Designing a nanobody against DNA polymerase subunit beta

The target is DNA polymerase subunit beta from a Chthoniobacterales bacterium, possibly a single domain of it.

Target sequence: MSKIGSIEPTPRTGFVPGLESEWARFDVRRAWLFGSRAASSEASESDWDFLIEFSHPPSFDTFMSLKFSLEKRLNGLVDILSRSACTPRFLKAIESGLIDVT

Starting nanobody, numbered sequentially along the chain: QVQLQESGGGLVQAGSSLRLACAATGSISGIWYMGWYRQAPGKQRGMVAIIDNSGNTRYADSVKGRFTISRDNAKNTVYLQMNSLKPEDTATYYCHARIAIITPESLNKYRYWGQGTQVTVSS

Computed backbone of the complex, before any changes:
Amino acid sequence: MSKIGSIEPTPRTGFVPGLESEWARFDVRRAWLFGSRAASSEASESDWDFLIEFSHPPSFDTFMSLKFSLEKRLNGLVDILSRSACTPRFLKAIESGLIDVT
Amino acid sequence: QVQLQESGGGLVQAGSSLRLACAATGSISGIWYMGWYRQAPGKQRGMVAIIDNSGNTRYADSVKGRFTISRDNAKNTVYLQMNSLKPEDTATYYCHARIAIITPESLNKYRYWGQGTQVTVSS
Repeated sequence: MSKIGSIEPTPRTGFVPGLESEWARFDVRRAWLFGSRAASSEASESDWDFLIEFSHPPSFDTFMSLKFSLEKRLNGLVDILSRSACTPRFLKAIESGLIDVT
Repeated sequence: QVQLQESGGGLVQAGSSLRLACAATGSISGIWYMGWYRQAPGKQRGMVAIIDNSGNTRYADSVKGRFTISRDNAKNTVYLQMNSLKPEDTATYYCHARIAIITPESLNKYRYWGQGTQVTVSS
């Protein structure tokens, strides 16, 4: 089956090194990319969607600081979903499209 | 679904103040945090101020000390008090809301944006 519209992500703002420093700095155990950027959708190229498993529950400040740090690194809007805030049904629905970026 | 309606934008001189309001309606009980982003021509949309449902706040460095976000839970409305406005504050200001619990039904509906209100600060 051919894909209708092989979709490229929006052009990157340059080389984006691994995000290991962010994961270590913000207590992230696992990180995945999902949504349109993971699927390379033609229709949506503006936002980055990350599923994050934190090692310990983050404070609001920690959560928002991670979001901002990623937005600076990726030069774009970032949305973060904490794995603990996602129902098992939701996680099942997206699991095949997750890209591990830890 | 959540609907967000902004108000309070306008054209003002540098040094002036404005107060933006964003009223949330619809399925609002699940909202975790609300706030304001802004976008100037040729720039990316960026965070200005965020407030969560417990009253914790976060501000962009460029607005700290000048802008104050507040929330009226009875009205499900957030406000942005913008003091000492500068020409670089000129932008479209967007209300933003994010829900706490993510289900398959909310896959593309866990974040919401208003239509935007223009703030123009002339020197």

The structures and binding effects described here all come from computation, not from measurement.

What happens when the nanobody takes tyrosine 33 to phenylalanine, arginine 98 to alanine and isoleucine 102 to proline? The candidate is predicted to destabilize the complex, so the starting design remains the current lead. Phe33 keeps the target's Met64 but loses Phe60. In the CDR3 loop, Ala98 gives up a salt bridge to the target's Asp79 and a hydrogen bond to the Ile80 backbone. Pro102, which has no amide hydrogen, loses the backbone bonds to the target's Ala85 and Thr87. Any of these losses could contribute.

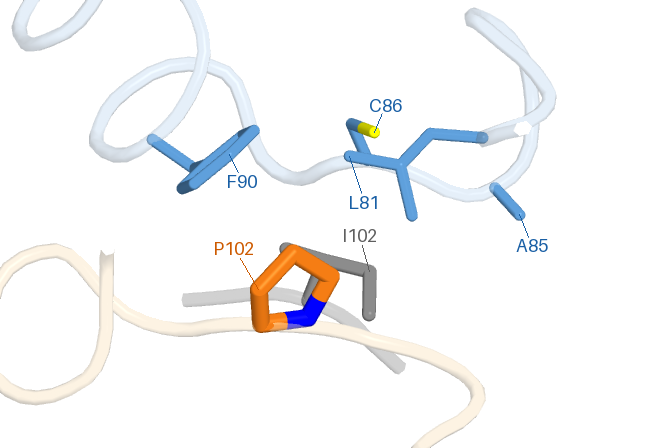
Isoleucine 102 to proline near Leu81, Ala85, Cys86 and Phe90, with the old side chain gray, the new one orange and the target blue. Only one of the repeated predictions is pictured each time, with dashes for its possible hydrogen bonds; only those that persist from model to model count as bonds in the text.

How do tyrosine 33 to glutamine, asparagine 56 to aspartate and isoleucine 102 to threonine fare? They are expected to hurt badly, and no reliable binding arrangement emerges. The original residues all lie against nonpolar target side chains: Tyr33 and Asn56 on Phe60, and Ile102 on Leu81, Cys86 and Phe90. More polar replacements plausibly suit those surfaces poorly.

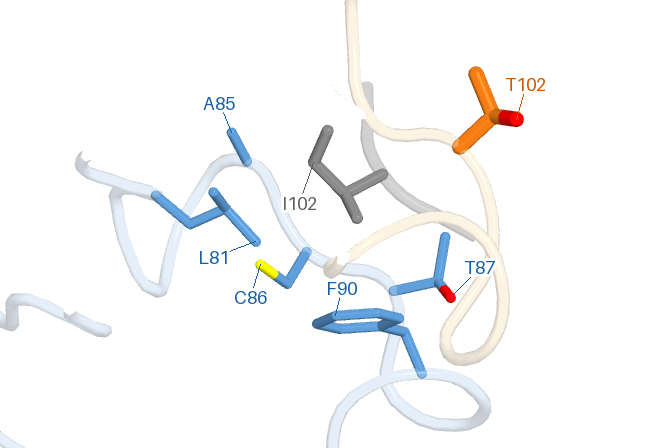
Isoleucine 102 to threonine, overlaid on the earlier pose near the target's Leu81, Cys86 and Phe90.

What about isoleucine 50 to asparagine, asparagine 56 to tryptophan and isoleucine 101 to arginine? A large destabilization is predicted, and the nanobody cannot be placed with certainty. Ile50, in CDR2, had covered the target's Phe60 and Met64, a greasy surface that offers asparagine little. The added bulk at 56 or charge at 101 could also be responsible.

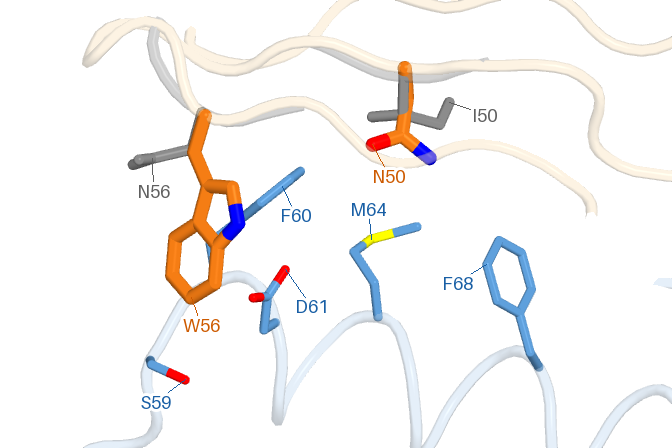
Asparagine 56 to tryptophan and isoleucine 50 to asparagine, overlaid on the earlier pose near the target's Phe60 and Met64.

What follows from tyrosine 33 to valine, isoleucine 50 to threonine and asparagine 56 to alanine? This candidate is expected to hurt severely and has no dependable pose. All the mutations shrink side chains around the target's Phe60, probably leaving its ring poorly covered.

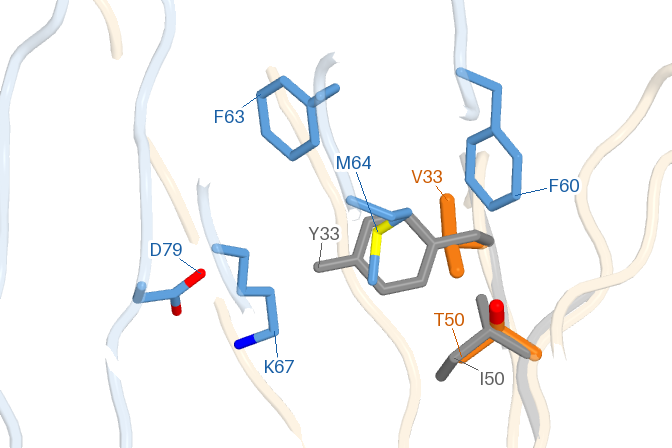
Tyrosine 33 to valine and isoleucine 50 to threonine, overlaid on the earlier pose near the target's Phe60, Phe63 and Met64.

What does asparagine 56 to lysine do alone? Predicted stability is about the same, and the current lead stays. Lysine rests against the target's Phe60 as asparagine did, suggesting that this contact does not depend on the amide.

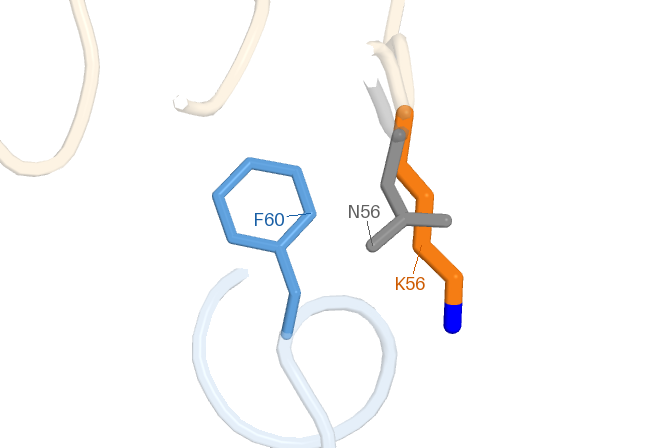
Asparagine 56 to lysine beside the target's Phe60.

How does the complex respond to tyrosine 33 to serine, asparagine 56 to histidine and alanine 100 to leucine? It is predicted to be strongly destabilized, with its geometry left uncertain. Serine removes the CDR1 ring that lay on the target's Phe60 and Met64, while leucine adds bulk where Ala100 only grazed the target's Ala85. Their effects cannot be separated from that of His56.

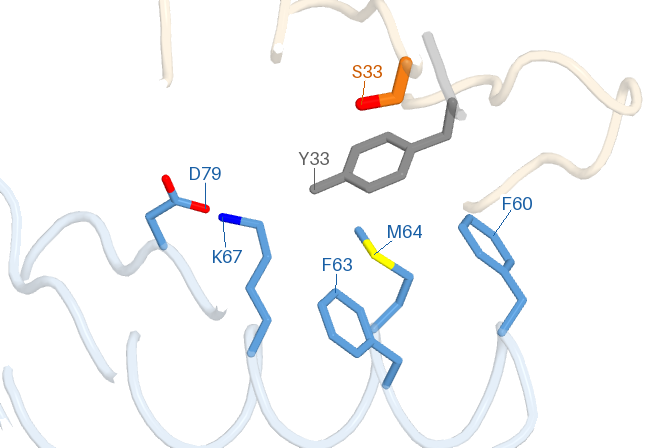
Tyrosine 33 to serine near the target's Phe60, Phe63 and Met64.

And asparagine 56 to valine? It is expected to make little difference and is not kept. Valine also meets the target's Phe60, so this position appears to accept quite different chemistries.

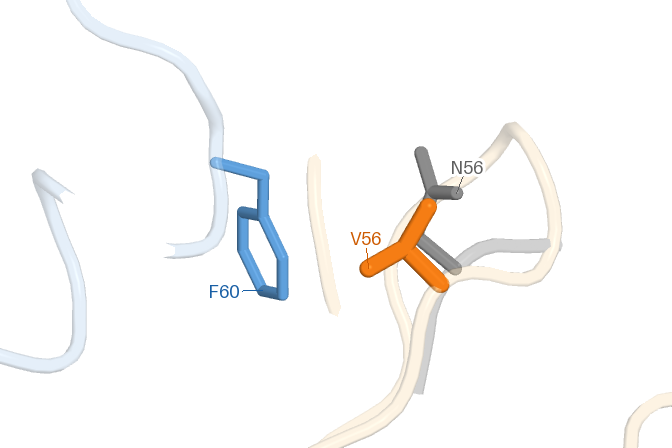
Asparagine 56 to valine beside the target's Phe60.

What is the effect of proline 104 to leucine? This CDR3 mutation is predicted to stabilize the complex, and the candidate becomes the current lead. Proline touched the target's Arg89 and Phe90, whereas leucine touches only Arg89, so the contacts do not explain the gain. Freeing the backbone from proline's ring may let the loop settle more comfortably.

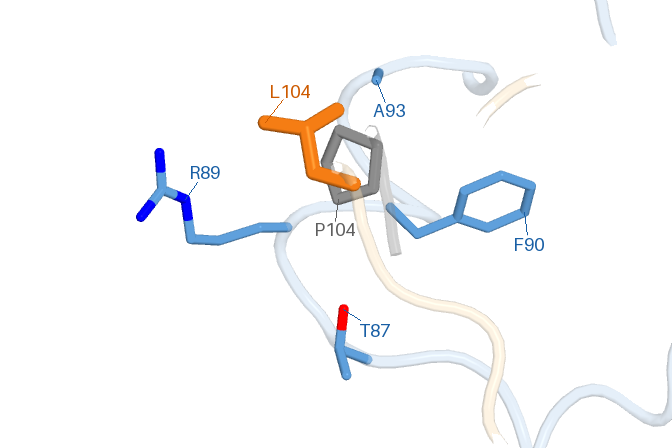
Proline 104 to leucine near the target's Thr87, Arg89 and Phe90.

How do arginine 98 to glutamine, threonine 103 to valine and leucine 107 to glycine compare with the current lead? They are expected to hurt considerably. Gln98 preserves the bond to the target's Ile80 backbone, but Val103 leaves the target's Thr87 and only brushes Phe90. Gly107 has no side chain to replace leucine against that ring. Lost packing and a floppier loop are both plausible causes.

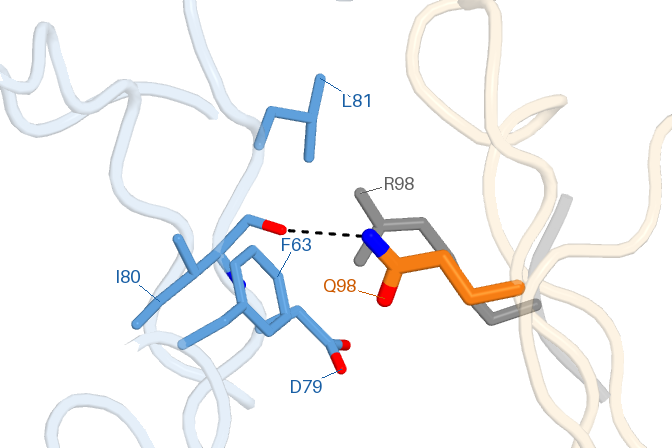
Arginine 98 to glutamine near the target's Asp79, Ile80 and Leu81.

What comes of asparagine 56 to glycine, leucine 107 to valine and arginine 111 to phenylalanine? The prediction is a sharply destabilized complex with no trustworthy pose. Arg111 had formed salt bridges with the target's Asp47, Asp49 and Asp79. An uncharged ring cannot balance that acidic cluster, making it a likely culprit, although the other mutations also remove material beside the target's Phe60 and Phe90.

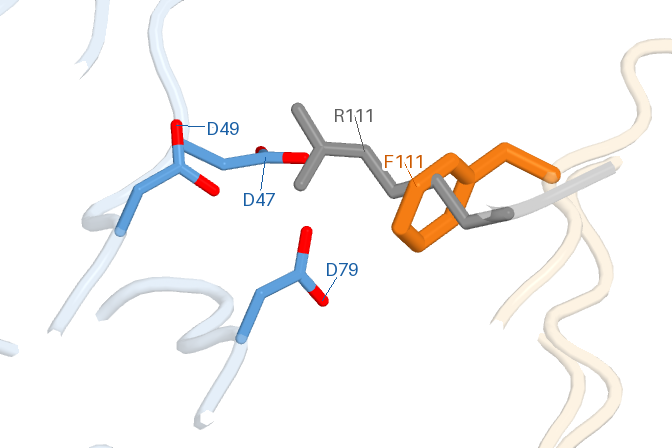
Arginine 111 to phenylalanine near the target's Asp47, Asp49 and Asp79.

What does arginine 58 to tyrosine do? Its predicted effect is roughly neutral, and the current lead stands. Along the target helix, this CDR2 residue gives up Asp61 and Phe68 but keeps its contact with Met64 and hydrogen bond to Ser65. The nanobody's Tyr37 gains a hydrogen bond to the target's Glu71. Positive charge seems dispensable at 58.

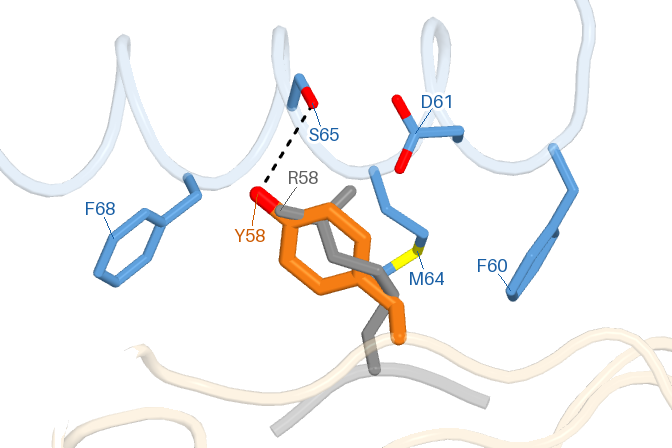
Arginine 58 to tyrosine near the target's Asp61, Met64, Ser65 and Phe68.

What about tyrosine 33 to alanine, aspartate 52 to leucine and leucine 104 to alanine? Together they are expected to hurt greatly, and the docking becomes uncertain. The alanines remove side chains that met the target's Phe60, Met64 and Arg89, while Leu52 changes another neighbor of Phe60. Losing the ring at 33 is again a suspect, though it is never tested alone.

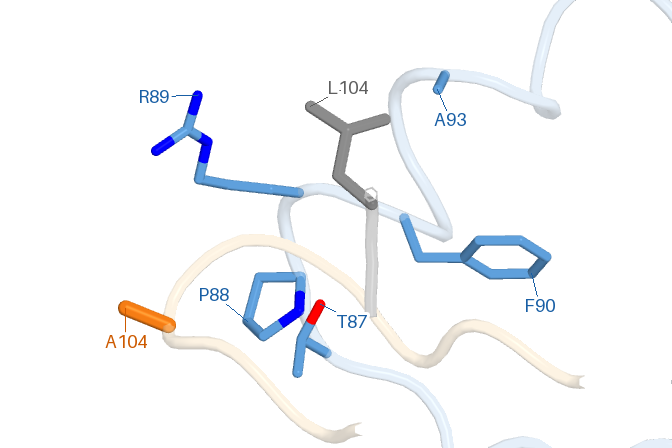
Leucine 104 to alanine, overlaid on the earlier pose near the target's Arg89 and Phe90.

How do aspartate 52 to asparagine, arginine 58 to tyrosine and arginine 98 to lysine work together? They are predicted to stabilize the complex and all enter the current lead. Asn52 stays on the target's Phe60 without a charge, and Tyr58 now spans the target's Asp61, Met64, Ser65 and Phe68. Lys98 keeps the bond to the target's Ile80 and adds a salt bridge to Asp79, which arginine no longer made in the preceding lead. The nanobody's Tyr110 loses its hydrogen bond to the target's Asp49. Since Tyr58 alone was neutral, the gain probably involves the other mutations or the combination.

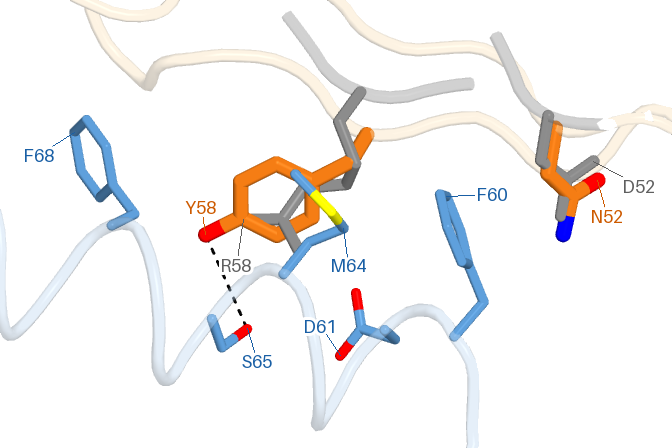
Arginine 58 to tyrosine and aspartate 52 to asparagine near the target's Phe60, Met64, Ser65 and Phe68.

What happens with tyrosine 58 to phenylalanine, isoleucine 102 to serine and arginine 111 to lysine? This candidate is expected to help and takes over as the current lead. Phe58 lies on the target's Met64, Ser65 and Phe68 without a hydrogen bond, and Lys111 retains the salt bridges to the acidic cluster. Ser102 keeps only a backbone bond to the target's Ala85, but neighboring Ile101 takes up the packing on Leu81 and Cys86. The nanobody's Leu104 trades the target's Arg89 for a backbone bond to Thr87. The loop seems to rearrange, and no single mutation can be credited.

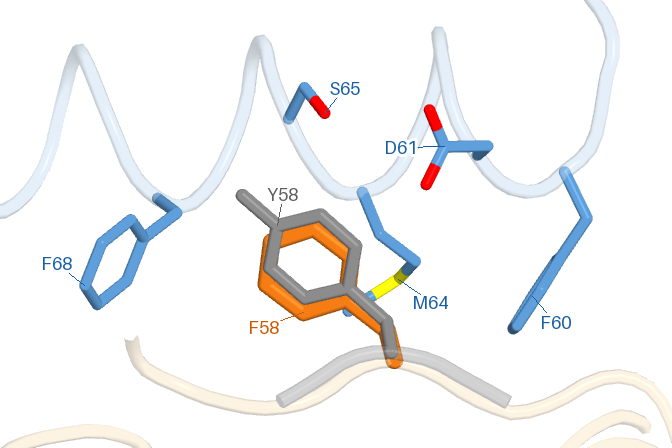
Tyrosine 58 to phenylalanine near the target's Met64, Ser65 and Phe68.

What results from asparagine 52 to leucine, asparagine 56 to aspartate and tyrosine 110 to lysine? A major destabilization is predicted. Leu52 still reaches the target's Phe60, but Asp56 does not, and Lys110 abandons the target's Leu81. The nanobody shifts, pulling its Trp32 and Tyr33 off Phe60. The new charges may be poorly suited to these nonpolar neighbors.

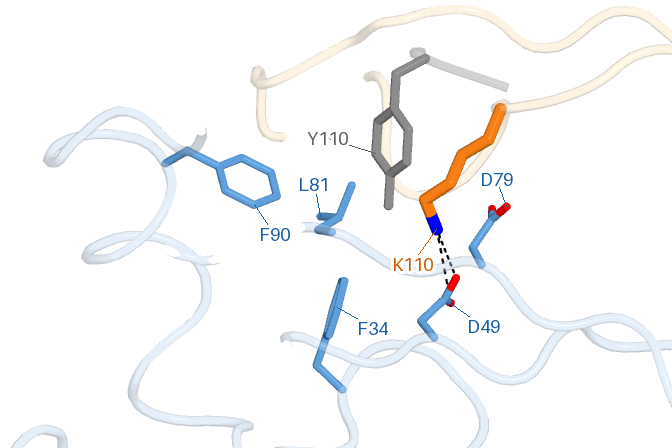
Tyrosine 110 to lysine near the target's Phe34, Asp79 and Leu81.

What does phenylalanine 58 to leucine do alone? It is expected to hurt substantially. Leucine holds the target's Met64 but loses Ser65 and Phe68. In the nanobody framework, Met47 also loses the target's Met64 and Lys67, and Ala60 loses Phe68. Arginine, tyrosine and phenylalanine all reach farther, so size and shape appear to matter more here than greasiness.

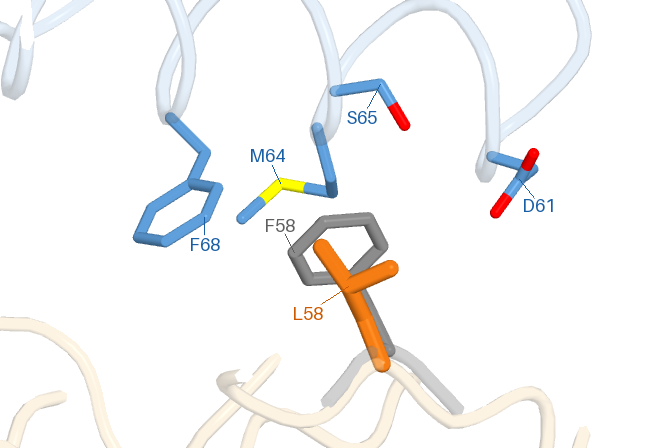
Phenylalanine 58 to leucine near the target's Met64, Ser65 and Phe68.

How do asparagine 56 to methionine, lysine 98 to asparagine and serine 106 to leucine fare? They are predicted to destabilize the complex. Met56 keeps the target's Phe60 and Leu106 gains a firmer contact with Phe90, but the short, neutral Asn98 loses Asp79 and Ile80. The loop's backbone bonds to the target's Ala85 and Thr87 also vanish. These losses seem to outweigh the added packing.

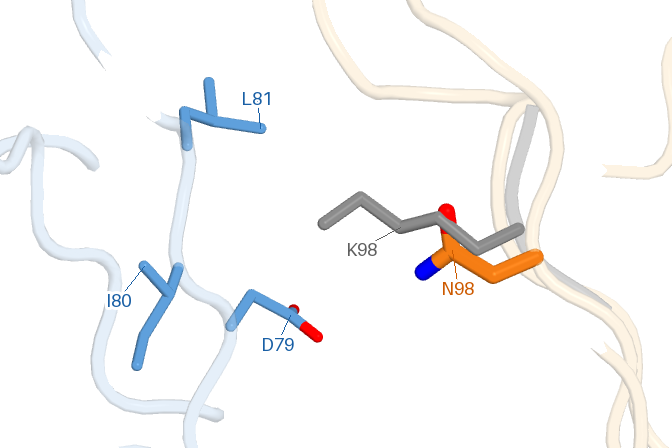
Lysine 98 to asparagine near the target's Asp79, Ile80 and Leu81.

What about phenylalanine 58 to asparagine, leucine 104 to glutamate and glutamate 105 to aspartate? The combination is expected to hurt heavily. Asn58 gains a hydrogen bond to the target's Asp61 but leaves Ser65 and Phe68. Glu104 forms a salt bridge with the target's Arg89 at the expense of Thr87 and Phe90, while Asp105 loses its backbone bond to Arg89. The new polar pairs apparently cannot repay what is lost.

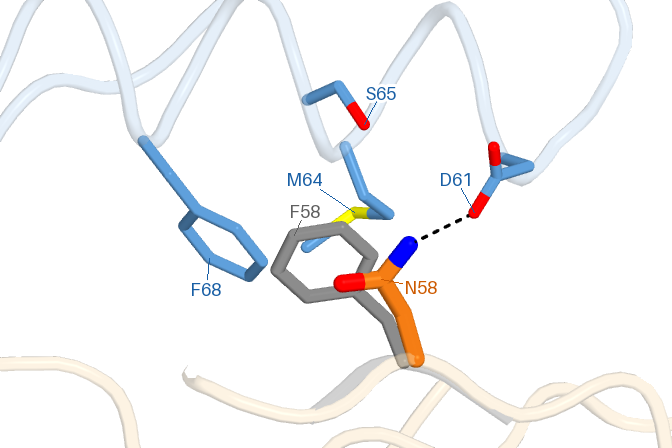
Phenylalanine 58 to asparagine near the target's Asp61, Met64, Ser65 and Phe68.

The best design overall carries Asn52, Phe58, Lys98, Ser102, Leu104 and Lys111. It is predicted to form a far more stable complex than the starting nanobody, with a confidently modelled interface.

Final sequence: QVQLQESGGGLVQAGSSLRLACAATGSISGIWYMGWYRQAPGKQRGMVAIINNSGNTFYADSVKGRFTISRDNAKNTVYLQMNSLKPEDTATYYCHAKIAISTLESLNKYKYWGQGTQVTVSS

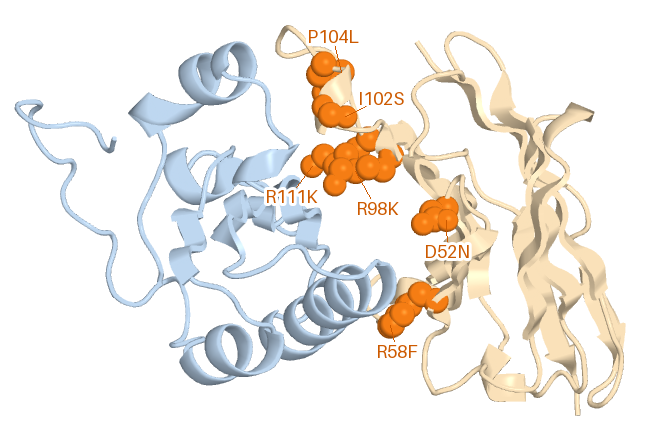
The whole final complex, with the target pale blue, the nanobody pale orange and the changed side chains as orange spheres.

The predictions favor a binder that covers the target's Phe60 and Met64 with large aromatic and hydrophobic side chains, here Trp32, Tyr33 and Ile50. Nanobody position 56 tolerates lysine or valine, while 58 needs reach along the helix, which phenylalanine supplies in the final design. Framework residues Tyr37, Met47 and Trp113 extend the interface to the target's Lys67, Phe68 and Leu77.

The target's Asp47, Asp49 and Asp79 appear to call for long, positively charged side chains at 98 and 111. Its Leu81, Cys86 and Phe90 suit nonpolar cover from the nanobody's Ile101, Leu104, Leu107 and Tyr110, with loop backbone bonds alongside. The predictions argue against shortening 58 and, less firmly because those mutations came in groups, against shrinking 33, 50 or 107, neutralizing 98 or 111, or trading nonpolar packing for new charges.